Designing a minibinder for a family 92 glycosyltransferase

How can a small protein hold a surface that mixes exposed hydrophobic side chains with lysines and open backbone groups? It must cover the greasy parts while giving partners to the polar groups it takes out of water. That is the problem at this site on a glycosyltransferase family 92 protein from Endopterygota. Nothing here was measured: the structures and all effects on binding are computed.

The target sequence: MYEYKYIALLDIDEVIMPLEGTTWKGLMDKVLPKALKINKEERASYNVRNVYFLDDLLHNHGWFKEIPKYMHMLQHVYRAKNFTKPGQYVKCFHNTEKVLTLHNHFPLSCLGSGCTSYPIETSDAQLHHYRADCVKTLKKSCEEYRKTSVMDTTIWKFKQPLVGRVTATLRTLGYFANQEKDNKR

The starting binder, 63 residues long: LSDDAEFALEILAELDFKAEAVPSDSGDDDDFAIKVYVPPNADDSPVKRFFDSYGLKNVIIVR

Co-folded model of the target and the binder:
């Protein structure tokens, strides 16, 4: 049973990335006291700003040799410089004691005094949103996202455990039979 | 149509509300309001939740 007070609903192409540490528990242990100090009571929802890692930003650099070729996600390290506007395509940690129903980006109904929110600082966490192309809705902003990018390797803090687990799975499936240990493709 | 208006119309459609962007009374072409059609007995709290969450202030509820 999930005994957590907080839940998040994510699309398969999204990661809530803590900037310090590696766990959502550690993130919320930092965020909750900040929000309580400002708002004087618990919020129903804690939202994470969205930033795009677009394939157009990826295509014009070579891969990093130290990353196995089958670890494609670890090469997605170029993102738009600017986040989407506050509230646009954010994802949330929802307080399960307060939120009854939800939309992808905000709570729809809540117990008690309403669906209160706290915007998590981008220095604490970011929603890393991996897409082939930009969303159709944000045509003008998407032009800017494609033009102005930064390298962001925050996901590499997970590099060793991810490489280890994927490699072990590929061995179990027989991908390395009759080949060298590293596939150079 | 601005990115804010397009986003609002997308979210309202996902919430199953008919809506349209209309020019605001200010006459500024970049000003808009979102007119949301809510059936007479339907709960409009999802609309209010969204607009509070996103921070758009020019909304018109039509029953």
């Amino acid at each position: 049973m999930y005994e957590y007070k907080y839940i998040a609903l994510l699309d398969i192409d999204e990661v809530i990335m803590p900037l310090e540490g590696t766990t959502w528990k550690g993130l919320m242990d930092k965020v909750l006291p900040k929000a309580l100090k400002i708002n004087k009571e618990e919020r129903a929802s804690y939202n994470v700003r969205n930033v795009y890692f677009l394939d157009d930003l990826l295509h014009n650099h070579g891969w990093f040799k130290e990353i196995p070729k089958y670890m494609h996600m670890l090469q997605h390290v170029y993102r738009a410089k600017n986040f989407t506007k506050p509230g646009q395509y954010v994802k949330c940690f929802h307080n399960t004691e307060k939120v009854l129903t939800l939309h992808n980006h905000f709570p729809l109904s809540c117990l008690g005094s309403g669906c209160t929110s706290y915007p998590i600082e981008t220095s604490d966490a970011q929603l890393h949103h991996y897409r082939a192309d930009c969303v159709k809705t944000l045509k003008k902003s998407c032009e800017e996202y494609r033009k102005t990018s930064v390298m962001d390797t925050t996901i590499w803090k997970f590099k060793q455990p991810l490489v280890g687990r994927v490699t072990a799975t590929l061995r179990t499936l027989g991908y390395f039979a009759n080949q060298e240990k590293d596939n150079k493709r | 149509l601005s990115d804010d208006a397009e986003f609002a119309l997308e979210i309202l459609a996902e919430l199953d509300f008919k809506a349209e962007a209309v020019p605001s009374d200010s006459g500024d072409d970049d000003d808009f309001a979102i007119k949301v059609y809510v059936p007479p007995n339907a709960d409009d709290s999802p609309v209010k939740r969204f607009f509070d969450s996103y921070g758009l202030k020019n909304v018109i509820i039509v029953r």

The binder meets the target with two helices. Each round tries one or more swaps on the working design, the best binder so far.

1. Binder Asp4, in the first helix, forms a salt bridge with target Lys85. Could Asp4Arg cost the binder some of its grip? Yes, the predicted grip loosens, and the swap is dropped. The variant cannot be placed reliably on the target, so its contacts are unknown. Putting a positive charge beside the lysine probably turns attraction into repulsion.

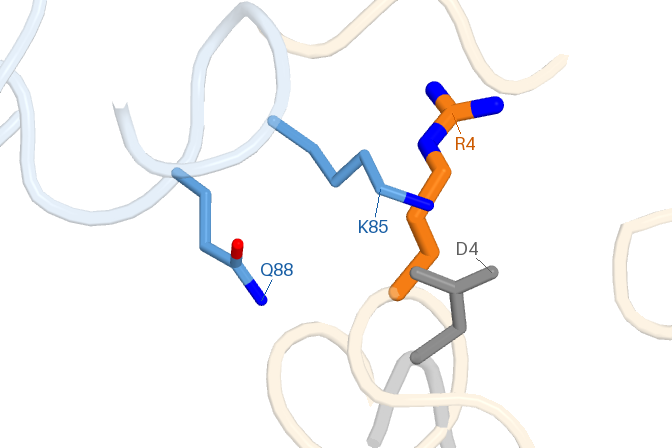
Asp4Arg with target Lys85 and Gln88; in close-ups the old side chain is gray, the new one orange and the target's residues blue. The close-ups each come from a single predicted structure, whose polar contacts are dashed; only those that persist from model to model count as bonds in the text.

2. Binder Asp3, also in the first helix, rests against target Leu138 and hydrogen-bonds to the side chain and backbone of Ser141. Does Asp3Trp give the target a stronger partner? No, a far weaker one is predicted, and Asp3 stays. No dependable bound structure emerges. A bulky indole probably cannot replace a carboxylate as an acceptor of hydrogen bonds.

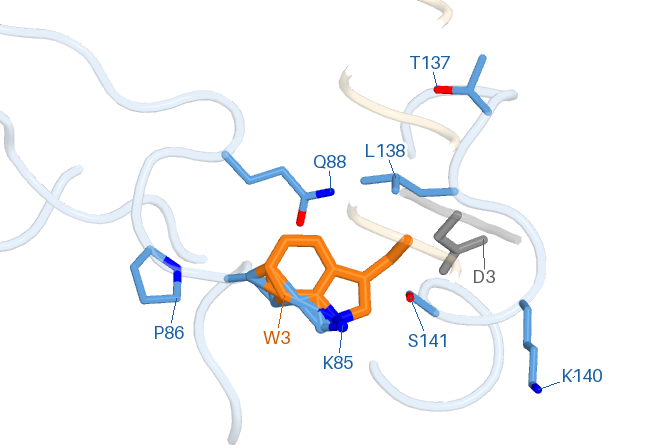
Asp3Trp with target residues including Leu138, Lys140 and Ser141.

3. Binder Ser53, in the second helix, touches target Phe106. Is the Ser53Phe variant an improvement? Yes, it is predicted to bind better and becomes the working design. The new ring keeps the Phe106 contact and also reaches target Gly87 and Ser117. It likely buries surface that the small, polar serine leaves uncovered.

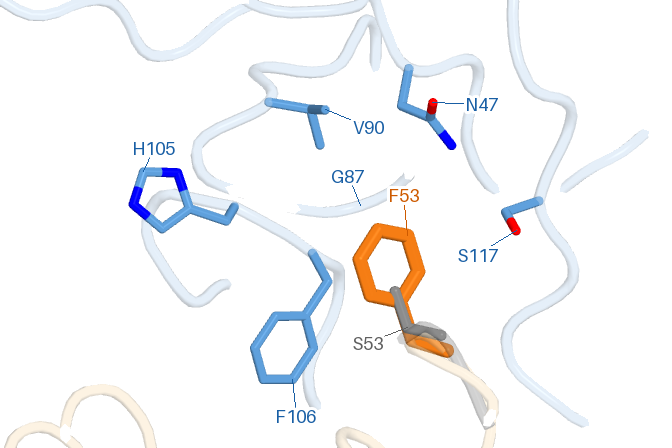
Ser53Phe with target residues including Gly87, Phe106 and Ser117.

4. Binder Leu15, in the first helix, lies against target His103 and Leu108. What consequence does Leu15Ile have for binding? Essentially none is predicted, so leucine stays. Isoleucine keeps His103 but loses Leu108, while binder Arg49 trades its packing against target Leu108 for Ser109. The two isomers seem to offer similarly useful hydrophobic bulk.

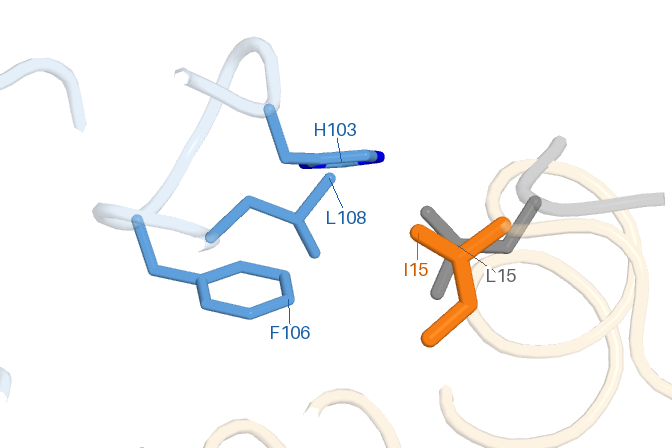
Leu15Ile with target His103, Phe106 and Leu108.

5. Binder Glu6, in the first helix, leans on target Thr137. Could Glu6Ala cost the binder some of its grip? No, the computed grip tightens, and the swap joins the working design. Alanine still touches Thr137, so the contacts do not explain the gain. It may steady the helix, or avoid the cost of partly burying an unpaired charge.

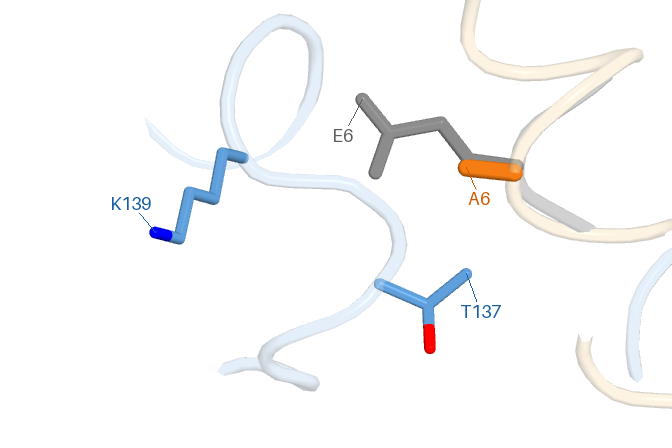
Glu6Ala with target Thr137 and Lys139.

6. Binder Ala6 touches target Thr137, Phe50 meets Phe106, and Phe53 covers Gly87, Phe106 and Ser117. Binder Tyr54 sits against target Gly87 and Gln88 and hydrogen-bonds to the latter. Do Ala6Ser, Phe50Asp, Phe53Ile and Tyr54Phe together make a stronger partner? No, a much weaker one is expected, and none is kept. The binding position becomes uncertain. Removing both rings from target Phe106 and setting a charge beside it is a plausible cause, though no single swap can be blamed.

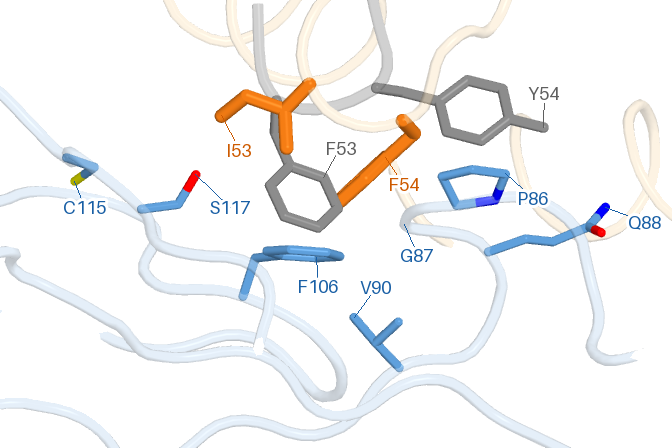
Phe53Ile and Tyr54Phe with target residues including Gly87, Gln88, Phe106 and Ser117.

7. Binder Phe7 lies along target Gly87, Gln88 and Tyr89, and Leu15 now touches only Leu108. Binder Arg49 contacts target Phe106, Leu108 and Cys115, bonding to the Leu108 backbone, while Tyr54 still meets Gly87 and Gln88. Is a variant with Phe7Tyr, Leu15Ile, Arg49Asn and Tyr54Ile an improvement? Yes, predicted binding improves, and all four enter the working design. Tyr7 gains a hydrogen bond to the target's Tyr89 backbone, and Asn49 bonds to the backbone of both Leu108 and Cys115. Ile15 touches target His103 and Leu108, and Ile54 keeps only Gly87. Target Gln88 now bonds to binder Asp4, and binder Phe53 gains target Asn47 and Val90. The added backbone bonds may help, but the credit belongs to the set.

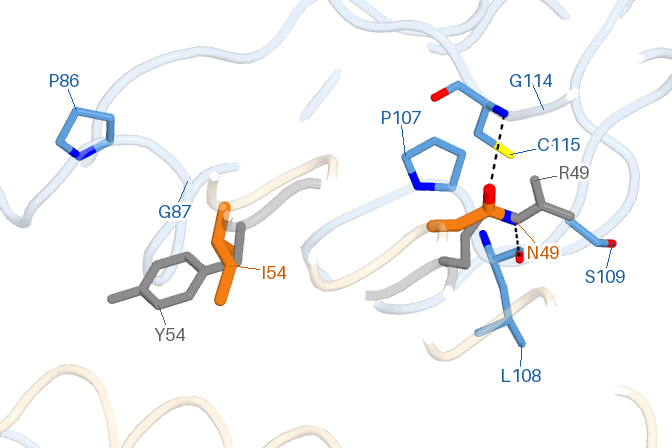
Arg49Asn and Tyr54Ile with target residues including Gly87, Leu108 and Cys115.

8. Binder Tyr7 rests on target Gln88 and Tyr89, bonding to the latter's backbone. Binder Ile11 touches target His103 and Phe106, Pro46 meets Leu108, and Phe50 meets Phe106. What consequence do Tyr7Lys, Ile11Trp, Pro46Asn and Phe50Thr have together? Computed binding becomes far weaker, and the set is discarded. No trustworthy complex is found. Three hydrophobic contact residues turn polar or charged while a fourth grows much larger, which probably spoils the fit of both helices.

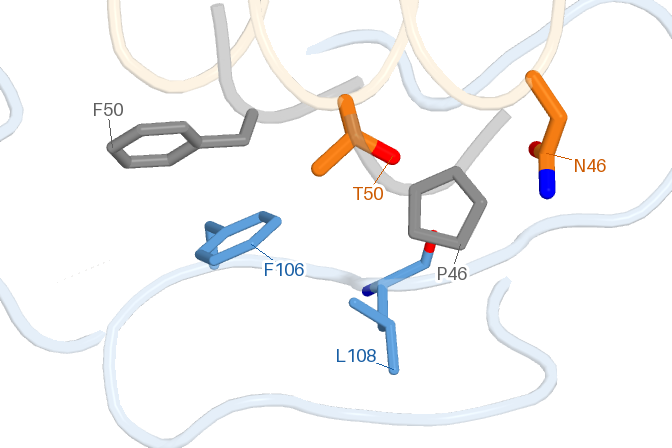
Pro46Asn and Phe50Thr with target Phe106 and Leu108, the variant laid onto the earlier design's pose.

9. Binder Tyr7 combines a ring against target Gln88 and Tyr89 with a hydrogen bond to the Tyr89 backbone. Could Tyr7Trp cost the binder some of its grip? Yes, the modelled grip loosens, so tyrosine stays. Tryptophan keeps the packing and adds target Gly87, and binder Asp3 gains contact with target Lys139, but the bond to Tyr89 disappears. Extra surface apparently does not make up for it.

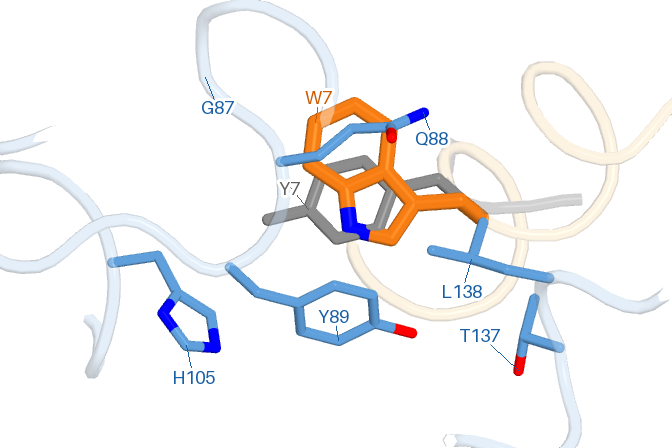
Tyr7Trp with target residues including Gly87, Gln88 and Tyr89.

10. Binder Asp4 pairs with target Lys85 and bonds to Gln88, Ala6 grazes Thr137, Tyr7 holds Gln88 and Tyr89, and Phe50 meets Phe106. Do Asp4Asn, Ala6Pro, Tyr7His and Phe50Leu give the target a stronger partner? No, the prediction is a far weaker one, and the working design stands. His7 and Leu50 preserve the old contacts and Pro6 sits against target Thr137, but Asn4 loses the salt bridge and only brushes Gln88. Binder Asp3 also loses its bond to the target's Ser141 backbone, and Glu10 its bond to Thr137. The missing charge and a proline straining the helix are both plausible contributors.

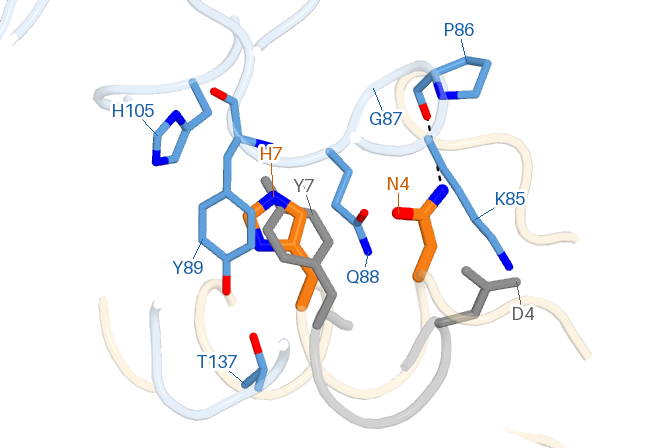
Tyr7His and Asp4Asn with target residues including Lys85, Gln88 and Tyr89.

11. Binder Asp3 touches target Leu138 and bonds to the backbone of Lys139, Lys140 and Ser141, as well as the serine's side chain. Binder Glu10 bonds to target Tyr89 and Thr137, Glu14 bonds to His103, and Ile54 touches Gly87. Is a variant with Asp3Ser, Glu10Arg, Glu14Arg and Ile54Leu an improvement? No, it is a large predicted step backward and is set aside. Where it would sit is unclear. Removing three carboxylates and adding two positive charges probably suits this lysine-bearing site poorly, though the swaps cannot be separated.

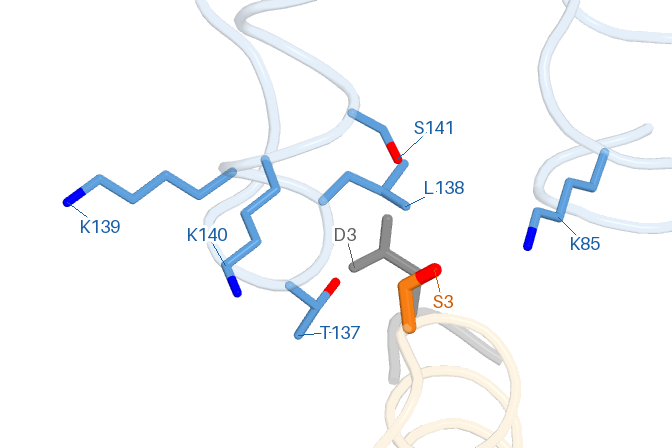
Asp3Ser with target residues including Leu138, Lys139, Lys140 and Ser141.

12. Binder Asn49, in the second helix, touches target Cys115 and bonds to the backbone there and at Leu108. What consequence does Asn49Gln have? Predicted binding is about unchanged, and asparagine remains. The longer amide keeps its hold on target Cys115, gives up the Leu108 bond and gains contact with Phe106. The gain and loss may roughly cancel.

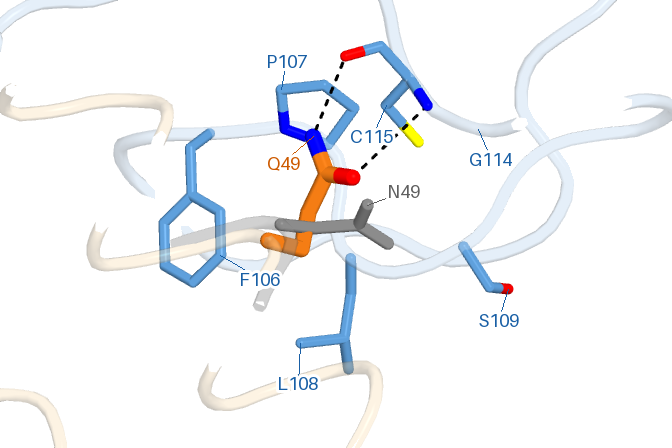
Asn49Gln with target residues including Phe106, Leu108 and Cys115.

13. Binder Asp4 engages target Lys85 and Gln88, Ala6 lightly touches Thr137, Tyr7 holds Gln88 and Tyr89, and Glu14 bonds to His103. Could Asp4Gln, Ala6Pro, Tyr7Lys and Glu14Tyr cost the binder some of its grip? Yes, the expected grip loosens greatly, and all are dropped. No reliable bound arrangement is obtained. The first helix loses two acids and the Tyr7 ring while gaining a proline, and any of these might contribute.

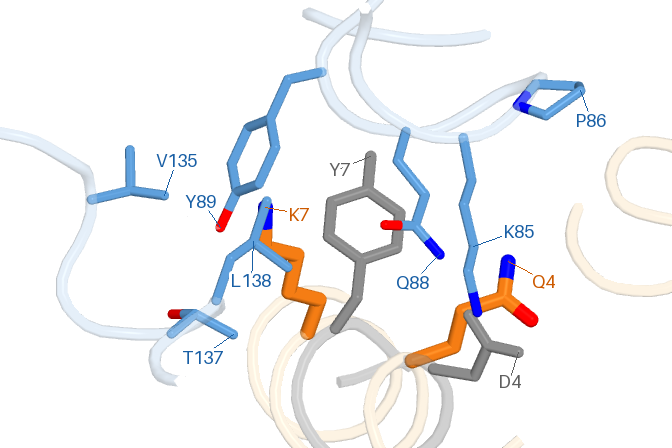
Asp4Gln and Tyr7Lys with target residues including Lys85, Gln88 and Tyr89, the variant laid onto the earlier design's pose.

14. Binder Asp3 nestles against target Leu138 and bonds along the backbone from Lys139 to Ser141. Does Asp3Arg give the target a stronger partner? No, a weaker one is predicted, so aspartate stays. Arginine retains only a hydrogen bond to target Ser141, and binder Glu10 loses its packing against target Thr137. Backbone NH groups at the start of a helix welcome a negative acceptor, which likely explains why a positive donor fits poorly here.

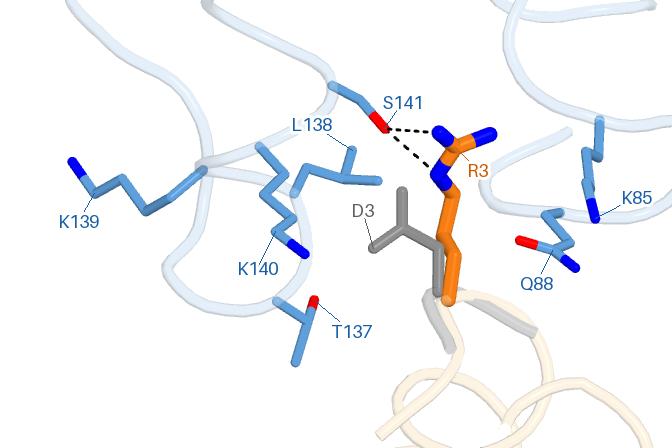
Asp3Arg with target residues including Leu138, Lys139, Lys140 and Ser141.

15. Binder Asp3 offers its carboxylate to that same target backbone and to the Ser141 side chain. Is the Asp3Glu variant an improvement? No, its computed binding is on par, and the working design is unchanged. Glutamate bonds to target Lys140 and Ser141 and lies against both of them and Leu138. The Lys139 bond is lost, as is binder Glu10's packing against target Thr137. Given the arginine and tryptophan results, the carboxylate seems to matter more than its exact reach.

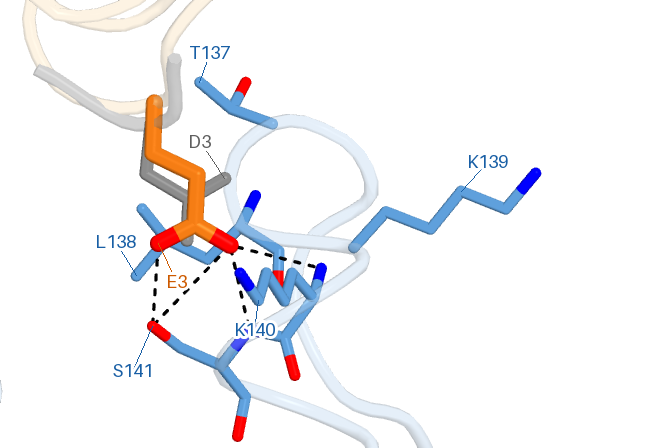
Asp3Glu with target residues including Leu138, Lys140 and Ser141.

16. Binder Asp3 holds the target's Lys139 to Ser141 stretch, Tyr7 bonds to the Tyr89 backbone, and Glu10 bonds to Tyr89 and Thr137. Binder Phe53 is surrounded by target Asn47, Gly87, Val90, Cys92, His105, Phe106, Pro107 and Ser117. What consequence do Asp3Glu, Tyr7Phe, Glu10Phe and Phe53Gln have together? Predicted binding becomes much weaker, and none is adopted. The variant finds no convincing position. Since Asp3Glu alone is tolerated, the likelier causes are the polar groups removed at binder positions 7 and 10 and the ring removed at 53.

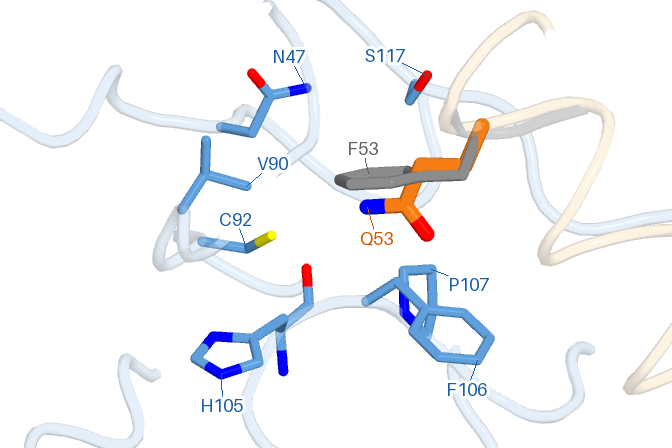
Phe53Gln with target residues including Val90, His105, Phe106 and Pro107, the variant laid onto the earlier design's pose.

Which design comes out best? The working design from round 7, carrying Glu6Ala, Phe7Tyr, Leu15Ile, Arg49Asn, Ser53Phe and Tyr54Ile. It is predicted to bind far better than the start, and its interface is modelled with confidence.

Its sequence: LSDDAAYALEILAEIDFKAEAVPSDSGDDDDFAIKVYVPPNADDSPVKNFFDFIGLKNVIIVR

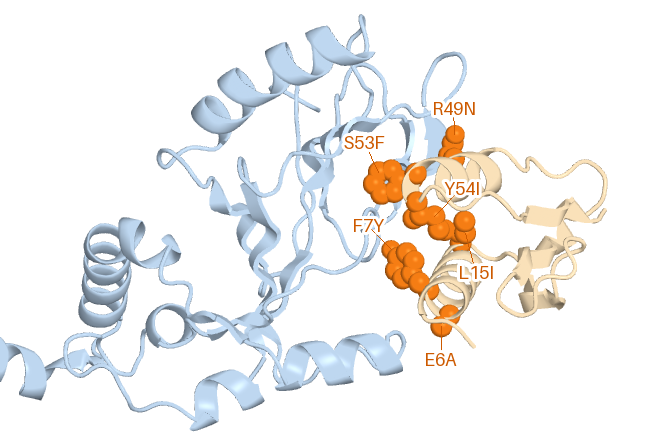
The whole final complex, with the target pale blue, the binder pale orange and the side chains that differ from the start as orange spheres.

What does this target want from a binder? On the first helix, the predictions favor a carboxylate at position 3, either Asp or Glu, for the target's backbone around Lys140 and Ser141, and Asp4 opposite target Lys85. They favor alanine over glutamate at 6, and tyrosine over tryptophan at 7, where it bonds to the target's Tyr89 backbone. Binder Glu10 and Glu14 add hydrogen bonds to target Tyr89, Thr137 and His103, though neither is tested alone.

Around target Phe106 and Leu108, the predictions favor hydrophobic cover. Binder Phe53 has the clearest support, with Ile11, Pro46, Phe50 and either Leu or Ile at 15 completing the patch, and Ile54 meeting target Gly87. Either Asn or Gln at binder position 49 serves the target's Cys115 backbone.

The predictions argue against arginine at binder positions 3 and 4 and tryptophan at 3 and 7. On the weaker evidence of combined swaps, they also discourage proline at 6, positive charges at 7, 10 and 14, and polar replacements for the rings at 50 and 53.